Mutating a nanobody against a TusA family sulfurtransferase

The target is a TusA family sulfurtransferase from Aeromonadales, or possibly one domain of it.

Target sequence: METLDARGWRCPMPLLKVKLWLKSAAAGQQLRLTIDDAGSRQDIPNYLANTAQPFQVVEDHDTHLILVLAKSPKE

Starting nanobody, numbered sequentially along the chain: EVQLVESGGGVVQPGRSLRLSCAASGFTFRLAQMHWVRQAPGKGLEWIGNIYWRGITNYNPSLKSLVTISRDDSTNTLYLQMNSLRAEDTAIYYCARPSLFGTPRTLDFDYWGKGTLVTVSS

Predicted structure:
């Protein structure tokens, strides 16, 4: 599973990276993402939910958020 | 062991409201995405909606005006509020936890409750 530690990155850079990853990823590929920017911690889950991309929250800590997201299989 | 137990079903008159509950155990409920799905007699599964951690919700557009999903992370309980019930809302209602790849369109869930029957009848 690919990992990205984006702690220290500021909004909108983590969201832009997620969007780029989703464009290039093959169906079923997964990304474990760590973020700490307050804007990104709100914006990335909202984006994934609103675009129906699968994700799960691994940790929701005061200092960081860890997600696992997946590229949706084609229908 | 993951367990999901629905309750609150029964016979109700058309036009009335009903709240269903889903008691969850065996996983970190407050981080989990949870779904409601129903199956009417002789029909396939119909996705109702989901709720993410911190309360972000999505609904089946055809049901959006009739249902509200909520959660209480202090009691590990998922809720489905249904309003203005109609005979076509008669179904077994399930709560479910998605697999990592689960989406509203795929109905890909790794854990399901046993269901609770709702019968809308005069």
């Amino acid at each position: 599973m690919e990992t990205l530690d984006a702690r220290g990155w500021r909004c909108p850079m983590p969201l832009l990276k997620v969007k780029l990853w989703l464009k290039s990823a093959a169906a079923g590929q997964q990304l474990r993402l760590t973020i700490d920017d307050a804007g990104s911690r709100q914006d990335i889950p909202n984006y994934l939910a609103n675009t129906a991309q699968p994700f799960q929250v691994v940790e929701d800590h005061d200092t960081h958020l860890i997600l696992v997201l997946a590229k949706s299989p084609k229908e | 062991e993951v367990q999901l137990v629905e309750s609150g079903g029964g016979v109700v008159q058309p036009g009335r409201s009903l709240r269903l509950s889903c008691a969850a155990s065996g996983f970190t409920f407050r981080l989990a995405q949870m779904h409601w799905v129903r199956q009417a007699p002789g029909k396939g599964l119909e996705w109702i909606g989901n709720i993410y951690w911190r309360g972000i919700t999505n609904y089946n557009p055809s049901l959006k005006s009739l249902v509200t999903i909520s959660r209480d992370d202090s009691t590990n309980t998922l809720y489905l509020q249904m309003n203005s019930l109609r005979a076509e809302d008669t179904a077994i209602y399930y709560c479910a936890r998605p697999s990592l790849f689960g989406t509203p369109r795929t109905l890909d869930f790794d854990y399901w409750g046993k269901g609770t029957l709702v019968t809308v009848s005069s």

All structures and binding changes here are computed predictions, not measurements.

1. The binder's L31, in CDR1, rests against target V57. Does L31A confer improved recognition of the target? Result: No, predicted recognition worsens. The mutant has no reliable binding pose, perhaps because alanine offers too little nonpolar surface.

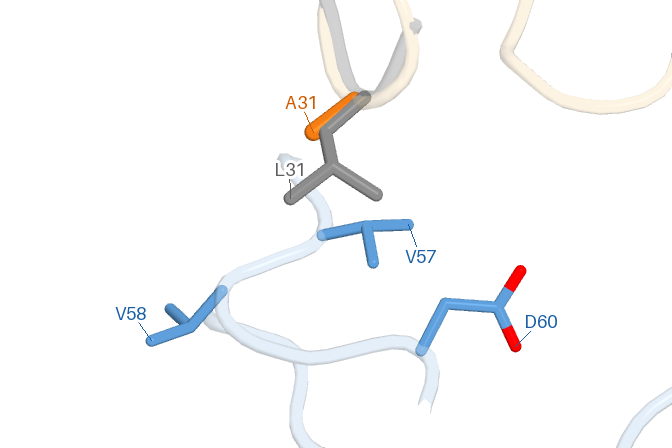
L31A near target V57, V58 and D60, with the old side chain gray, the new one orange and target residues blue. Throughout, dashed lines are the polar contacts of just the one model drawn; the text counts only contacts that most of the models share.

2. In the binder's CDR3, S99 grazes target Q56 and R105 forms a salt bridge with target E75. Is S99P+R105H affinity-enhancing, affinity-reducing or neutral? Result: Neutral, as modelled. Neither new residue keeps a steady contact, while binder R54 gains a hydrogen bond to the backbone of target R41. The salt bridge appears dispensable.

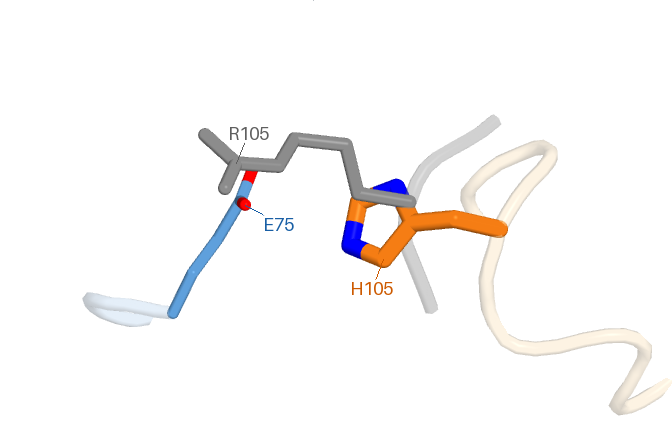
R105H beside target E75.

3. Binder L31 lies on target V57, and S99 skims target Q56. Is L31Y+S99N worth making? Result: Probably, yes. A gain in binding is predicted, and this becomes the running best. Y31 spans target V57 through D60 and hydrogen-bonds to the D60 backbone, while binder R54 bonds to the backbone of target R41. N99 still only skims target Q56, so the larger ring is the likelier contributor, though neither mutation is tested alone.

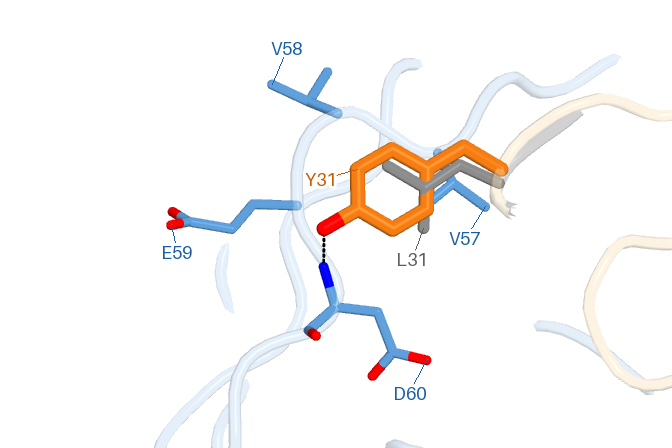
L31Y with target V57, V58, E59 and D60.

4. The binder's W53, in CDR2, covers target P45, F55, V57 and L65 and hydrogen-bonds to target D60. Does W53Y improve recognition? Result: No; predicted recognition is essentially unaffected. Y53 keeps target P45, V57 and the D60 bond. Binder R30 gains a salt bridge and backbone bond with target D60, while R54 loses its bond to target R41. Either aromatic hydrogen-bond donor seems to serve.

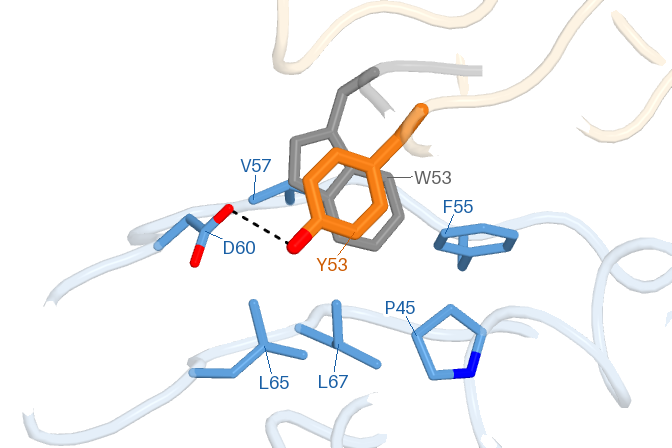
W53Y among target P45, F55, V57, D60, L65 and L67.

5. Binder Y31 lines the target strand from V57 to D60, and Y52, in CDR2, meets target A49 and F55. How should Y31D+Y52N be classified? Result: Strongly affinity-reducing in the prediction, with no dependable pose. Two rings give way to small polar groups, and aspartate may also be repelled by target E59 and D60.

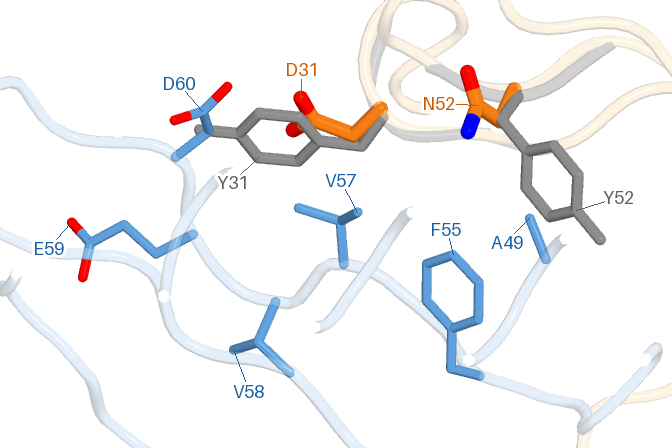
Y31D+Y52N laid onto the earlier design's pose, with target A49, F55 and V57 through D60.

6. Binder W53 occupies the patch around target P45 and V57, while T57, also in CDR2, has no steady partner. Is W53Y+T57A worthwhile? Result: Not for binding; little change is expected. Y53 retains most of the tryptophan's contacts, and binder R30 again pairs with target D60. A57 has no steady partner either, which probably explains its tolerance.

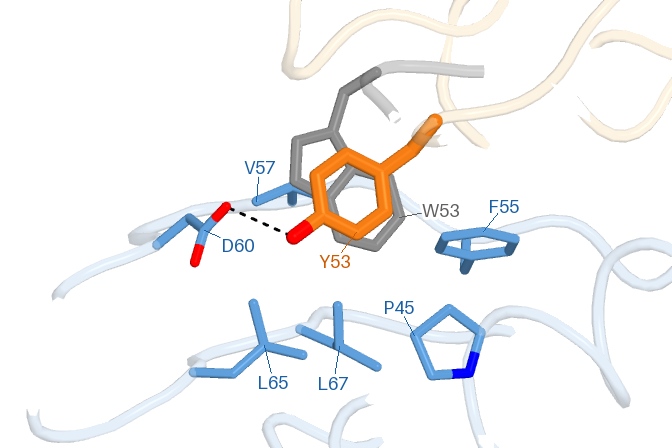
W53Y with target P45, F55, V57, D60, L65 and L67.

7. Binder W53 sits on that same patch, and L100, in CDR3, contacts target Q30, F55, Q56, V68 and A70. Does W53R+L100A improve recognition? Result: No, predicted recognition worsens greatly, and no convincing pose emerges. Placing a charge on a largely nonpolar patch and shortening a well-packed leucine could each be costly.

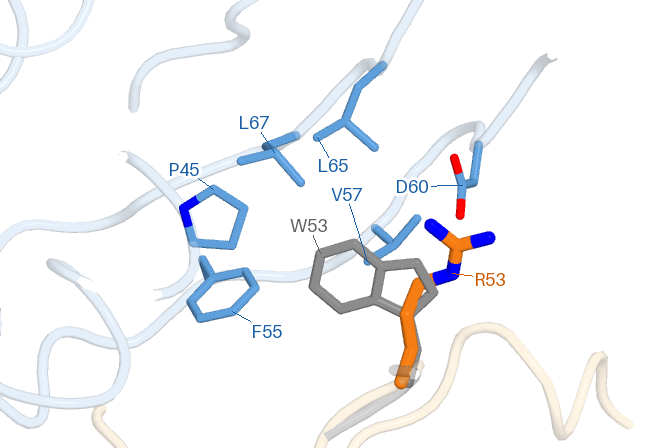
W53R laid onto the earlier design's pose, near target P45, F55, V57 and D60.

8. Binder Y52 leans on target A49 and F55, and T106, in CDR3, brushes target E75. Is Y52F+T106E enhancing, reducing or neutral? Result: Affinity-reducing, as computed. F52 keeps both partners, and E106 touches target K74. The contacts do not explain the decline, though the missing hydroxyl or a negative charge near target E75 might.

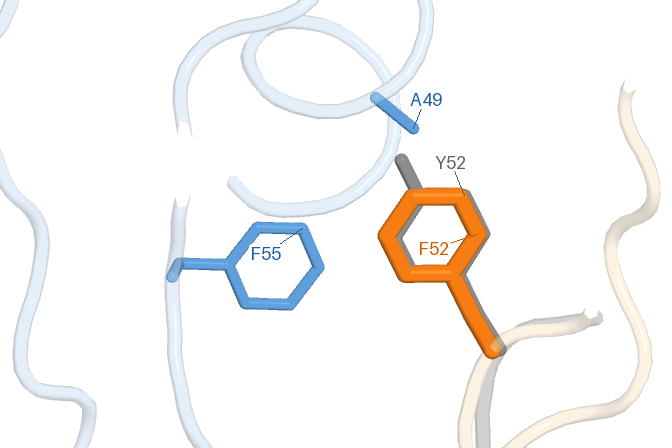
Y52F beside target A49 and F55.

9. Binder W53 covers target P45, F55, V57 and L65, while N58, in CDR2, lightly touches target A49. Is W53I+N58V worth making? Result: Probably not; binding is predicted to fall sharply. The mutant cannot be placed with confidence. Isoleucine lacks both a flat ring and a donor for target D60, a plausible cause, although V58 may contribute.

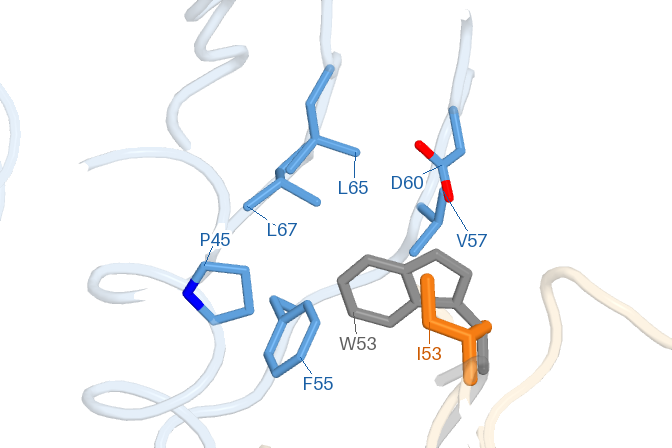
W53I laid onto the earlier design's pose, near target P45, F55, V57 and D60.

10. Binder A32, in CDR1, has no steady contact, W53 holds its patch beside target D60, and P98, in CDR3, grazes target Q56. Does A32R+W53Y+P98L improve recognition? Result: Yes, predicted recognition improves, making this the running best. R32 lies against target Q56 and hydrogen-bonds to it, Y53 keeps the bond to target D60, and L98 brushes target P54 and Q56. Binder R30 replaces R54 in the salt bridge to target D60, and F101 leaves target G28 and A70. Since W53Y alone is neutral, arginine's long polar reach is a plausible explanation, but it is not isolated.

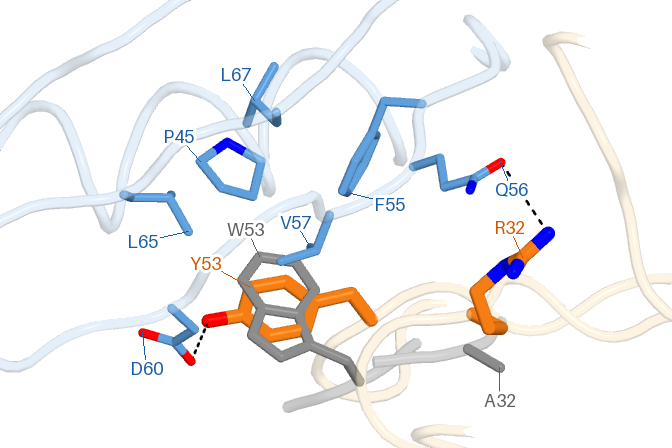
W53Y and A32R with target P45, F55, Q56, V57 and D60.

11. Binder L100 now nestles against target P54, F55, Q56 and V68, its backbone bonded to target Q30. How should L100M be classified? Result: Affinity-reducing, by prediction. M100 contacts only target Q56, which also takes its backbone bond. Binder R32 stops packing against target Q56, while R54 picks up target P45. Leucine's branched end probably fits this surface better than a flexible, unbranched chain.

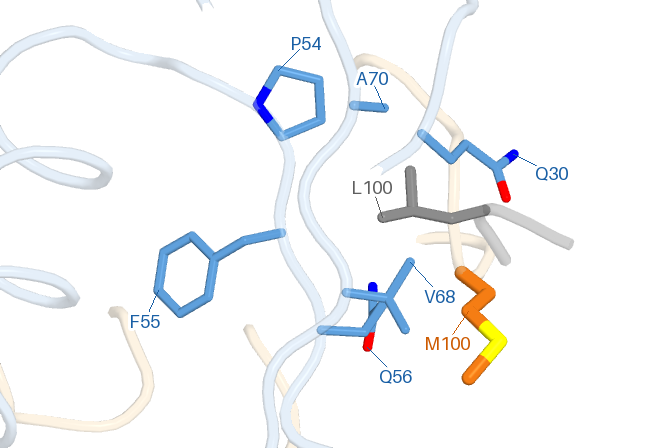
L100M with target Q30, P54, F55, Q56, V68 and A70.

12. Binder R30, in CDR1, pairs with target D60, N99 skims target Q56, and L100 covers target P54 through Q56 and V68. Is R30I+N99S+L100I worthwhile? Result: Probably not; a large drop in binding is predicted, with no trustworthy pose. Losing the charge at 30 and moving the branch point at 100 are both suspects.

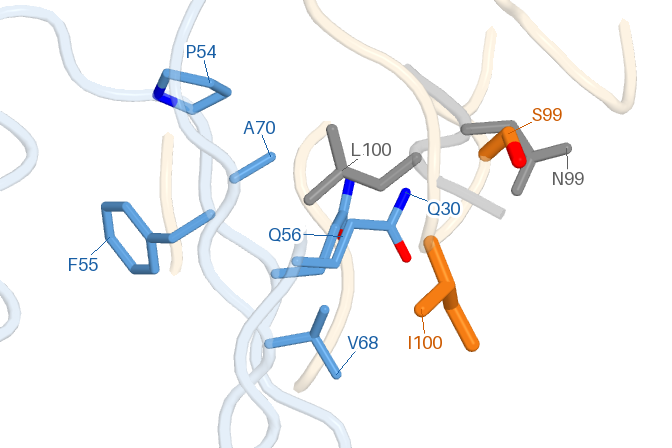
L100I and N99S near target Q30, P54, F55, Q56, V68 and A70.

13. Binder Y52 touches target A49 and F55 and bonds to the target's Q53 backbone. N58 bonds to the target's A49 backbone, and F101, in CDR3, lies on target Q56 and V68. Does Y52V+N58V+F101N improve recognition? Result: No, modelled recognition worsens. V52 keeps only target F55, V58 grazes target A49, and N101 grazes target Q30. New contacts elsewhere in CDR3 apparently cannot offset the lost rings and hydrogen bonds.

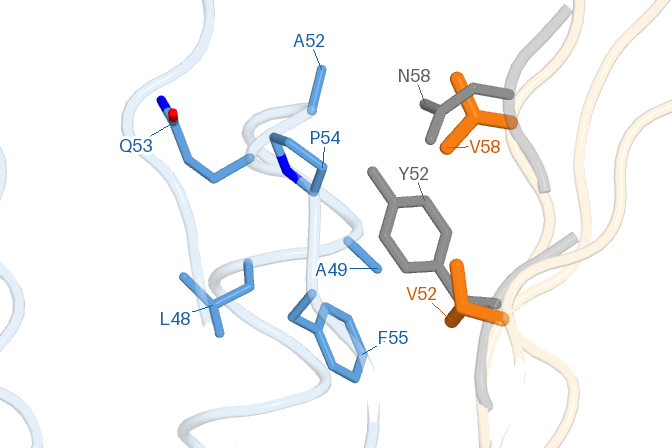
Y52V and N58V with target L48, A49 and A52 through F55.

14. Binder T103, in CDR3, has no steady partner in the running best. Is T103S enhancing, reducing or neutral? Result: Affinity-enhancing in the prediction, and it becomes the running best. Serine, smaller by a methyl group, only just reaches target Q30, a contact too faint to explain the gain.

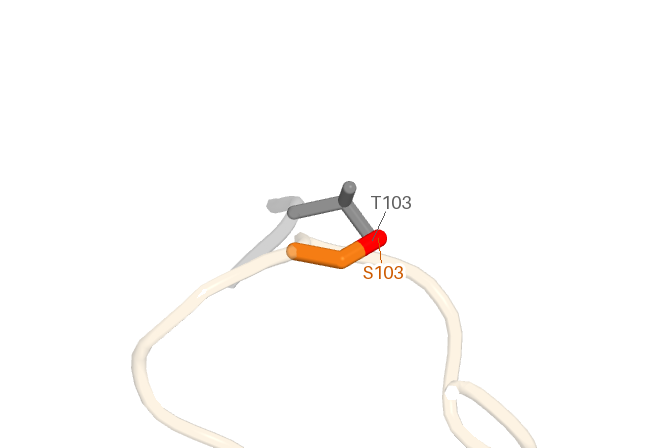
T103S, with no target residue close enough to be drawn.

15. Binder R30 forms a salt bridge with target D60, Y53 hydrogen-bonds to the same aspartate, and N58 brushes target A49. Is R30K+Y53W+N58K worth making? Result: Probably not; binding is predicted to fall steeply. K30 has no steady contact, W53 covers the patch without bonding to target D60, and K58 grazes target A49 and N50. Binder Y52 also loses its bond to target Q53. The disrupted polar network is a likely cause.

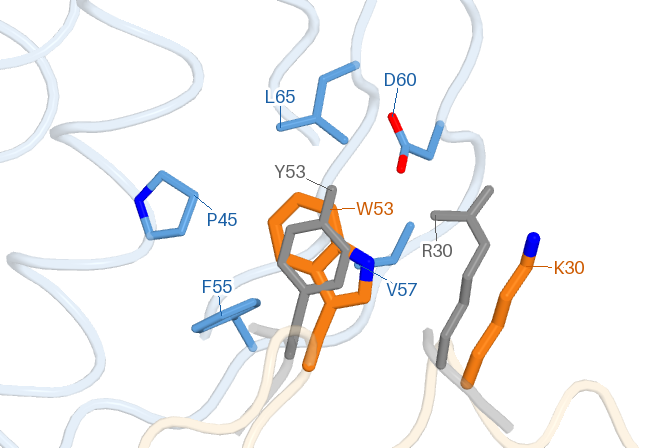
Y53W and R30K with target P45, F55, V57, D60 and L65.

16. Binder R30 pairs with target D60, Y31 lines target V57, E59 and D60, and F101 meets target Q56 and V68. Does R30K+Y31A+F101L improve recognition? Result: No, predicted recognition is far worse. K30 disengages and A31 keeps only target V57, whereas L101 preserves both partners. This points toward the CDR1 mutations, without separating them.

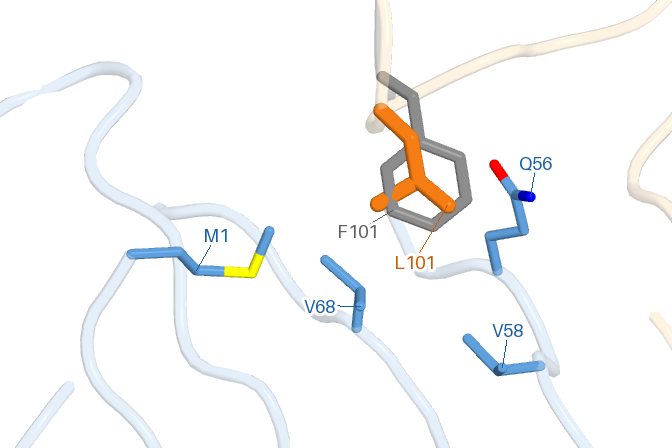
F101L near target M1, Q56, V58 and V68.

17. Binder R30 pairs with target D60, R54 in CDR2 hydrogen-bonds to target Q42 and the target's R41 backbone, and N99 skims target Q56. How should R30N+R54T+N99S be classified? Result: Strongly affinity-reducing, as modelled. N30 has no steady partner, T54 rests on target P45, and S99 still skims target Q56. The pose shifts, drawing L100 off target Q30, P54 and F55, while F101 gains target Q30 and A70. The arginines may help hold the binder's orientation.

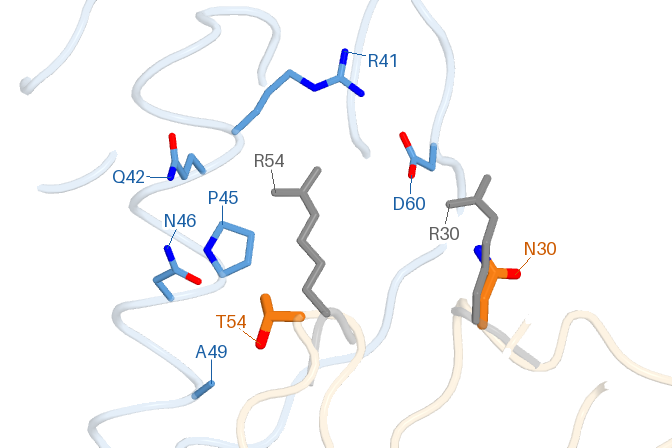
R54T and R30N with target R41, Q42, P45, N46, A49 and D60.

The best design overall carries L31Y+A32R+W53Y+P98L+S99N+T103S. It is predicted to bind far better than the starting nanobody, with moderate confidence in its interface.

Final sequence: EVQLVESGGGVVQPGRSLRLSCAASGFTFRYRQMHWVRQAPGKGLEWIGNIYYRGITNYNPSLKSLVTISRDDSTNTLYLQMNSLRAEDTAIYYCARLNLFGSPRTLDFDYWGKGTLVTVSS

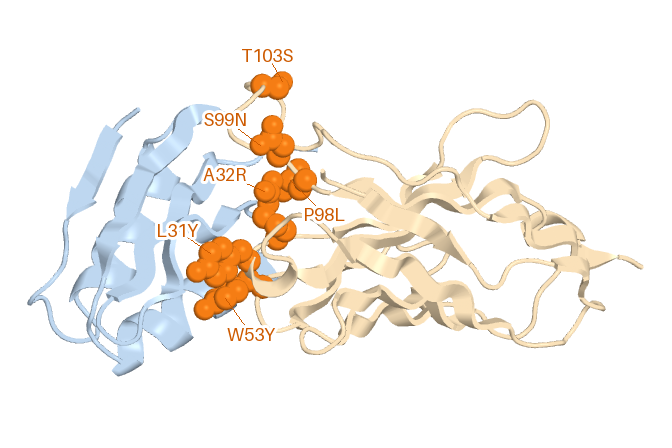
The final complex, with the target pale blue, the binder pale orange and side chains that differ from the start as orange spheres.

The predictions favor a binder that covers the target strand from F55 to D60 and the neighboring helix. In CDR1, they favor arginine at 30 to pair with target D60, tyrosine at 31 to lie along the strand, and arginine at 32 to reach target Q56. In CDR2, they favor tyrosine at 52, an aromatic hydrogen-bond donor at 53, and arginine at 54 for target R41 and Q42. In CDR3, they favor leucine at 100, a bulky nonpolar residue at 101, and serine over threonine at 103.

The predictions disfavor alanine at binder position 31 and methionine at 100. On the less certain evidence of combined mutations, they also argue against an acid at 31, removing the ring at 52 or 53, and replacing R30, even with lysine.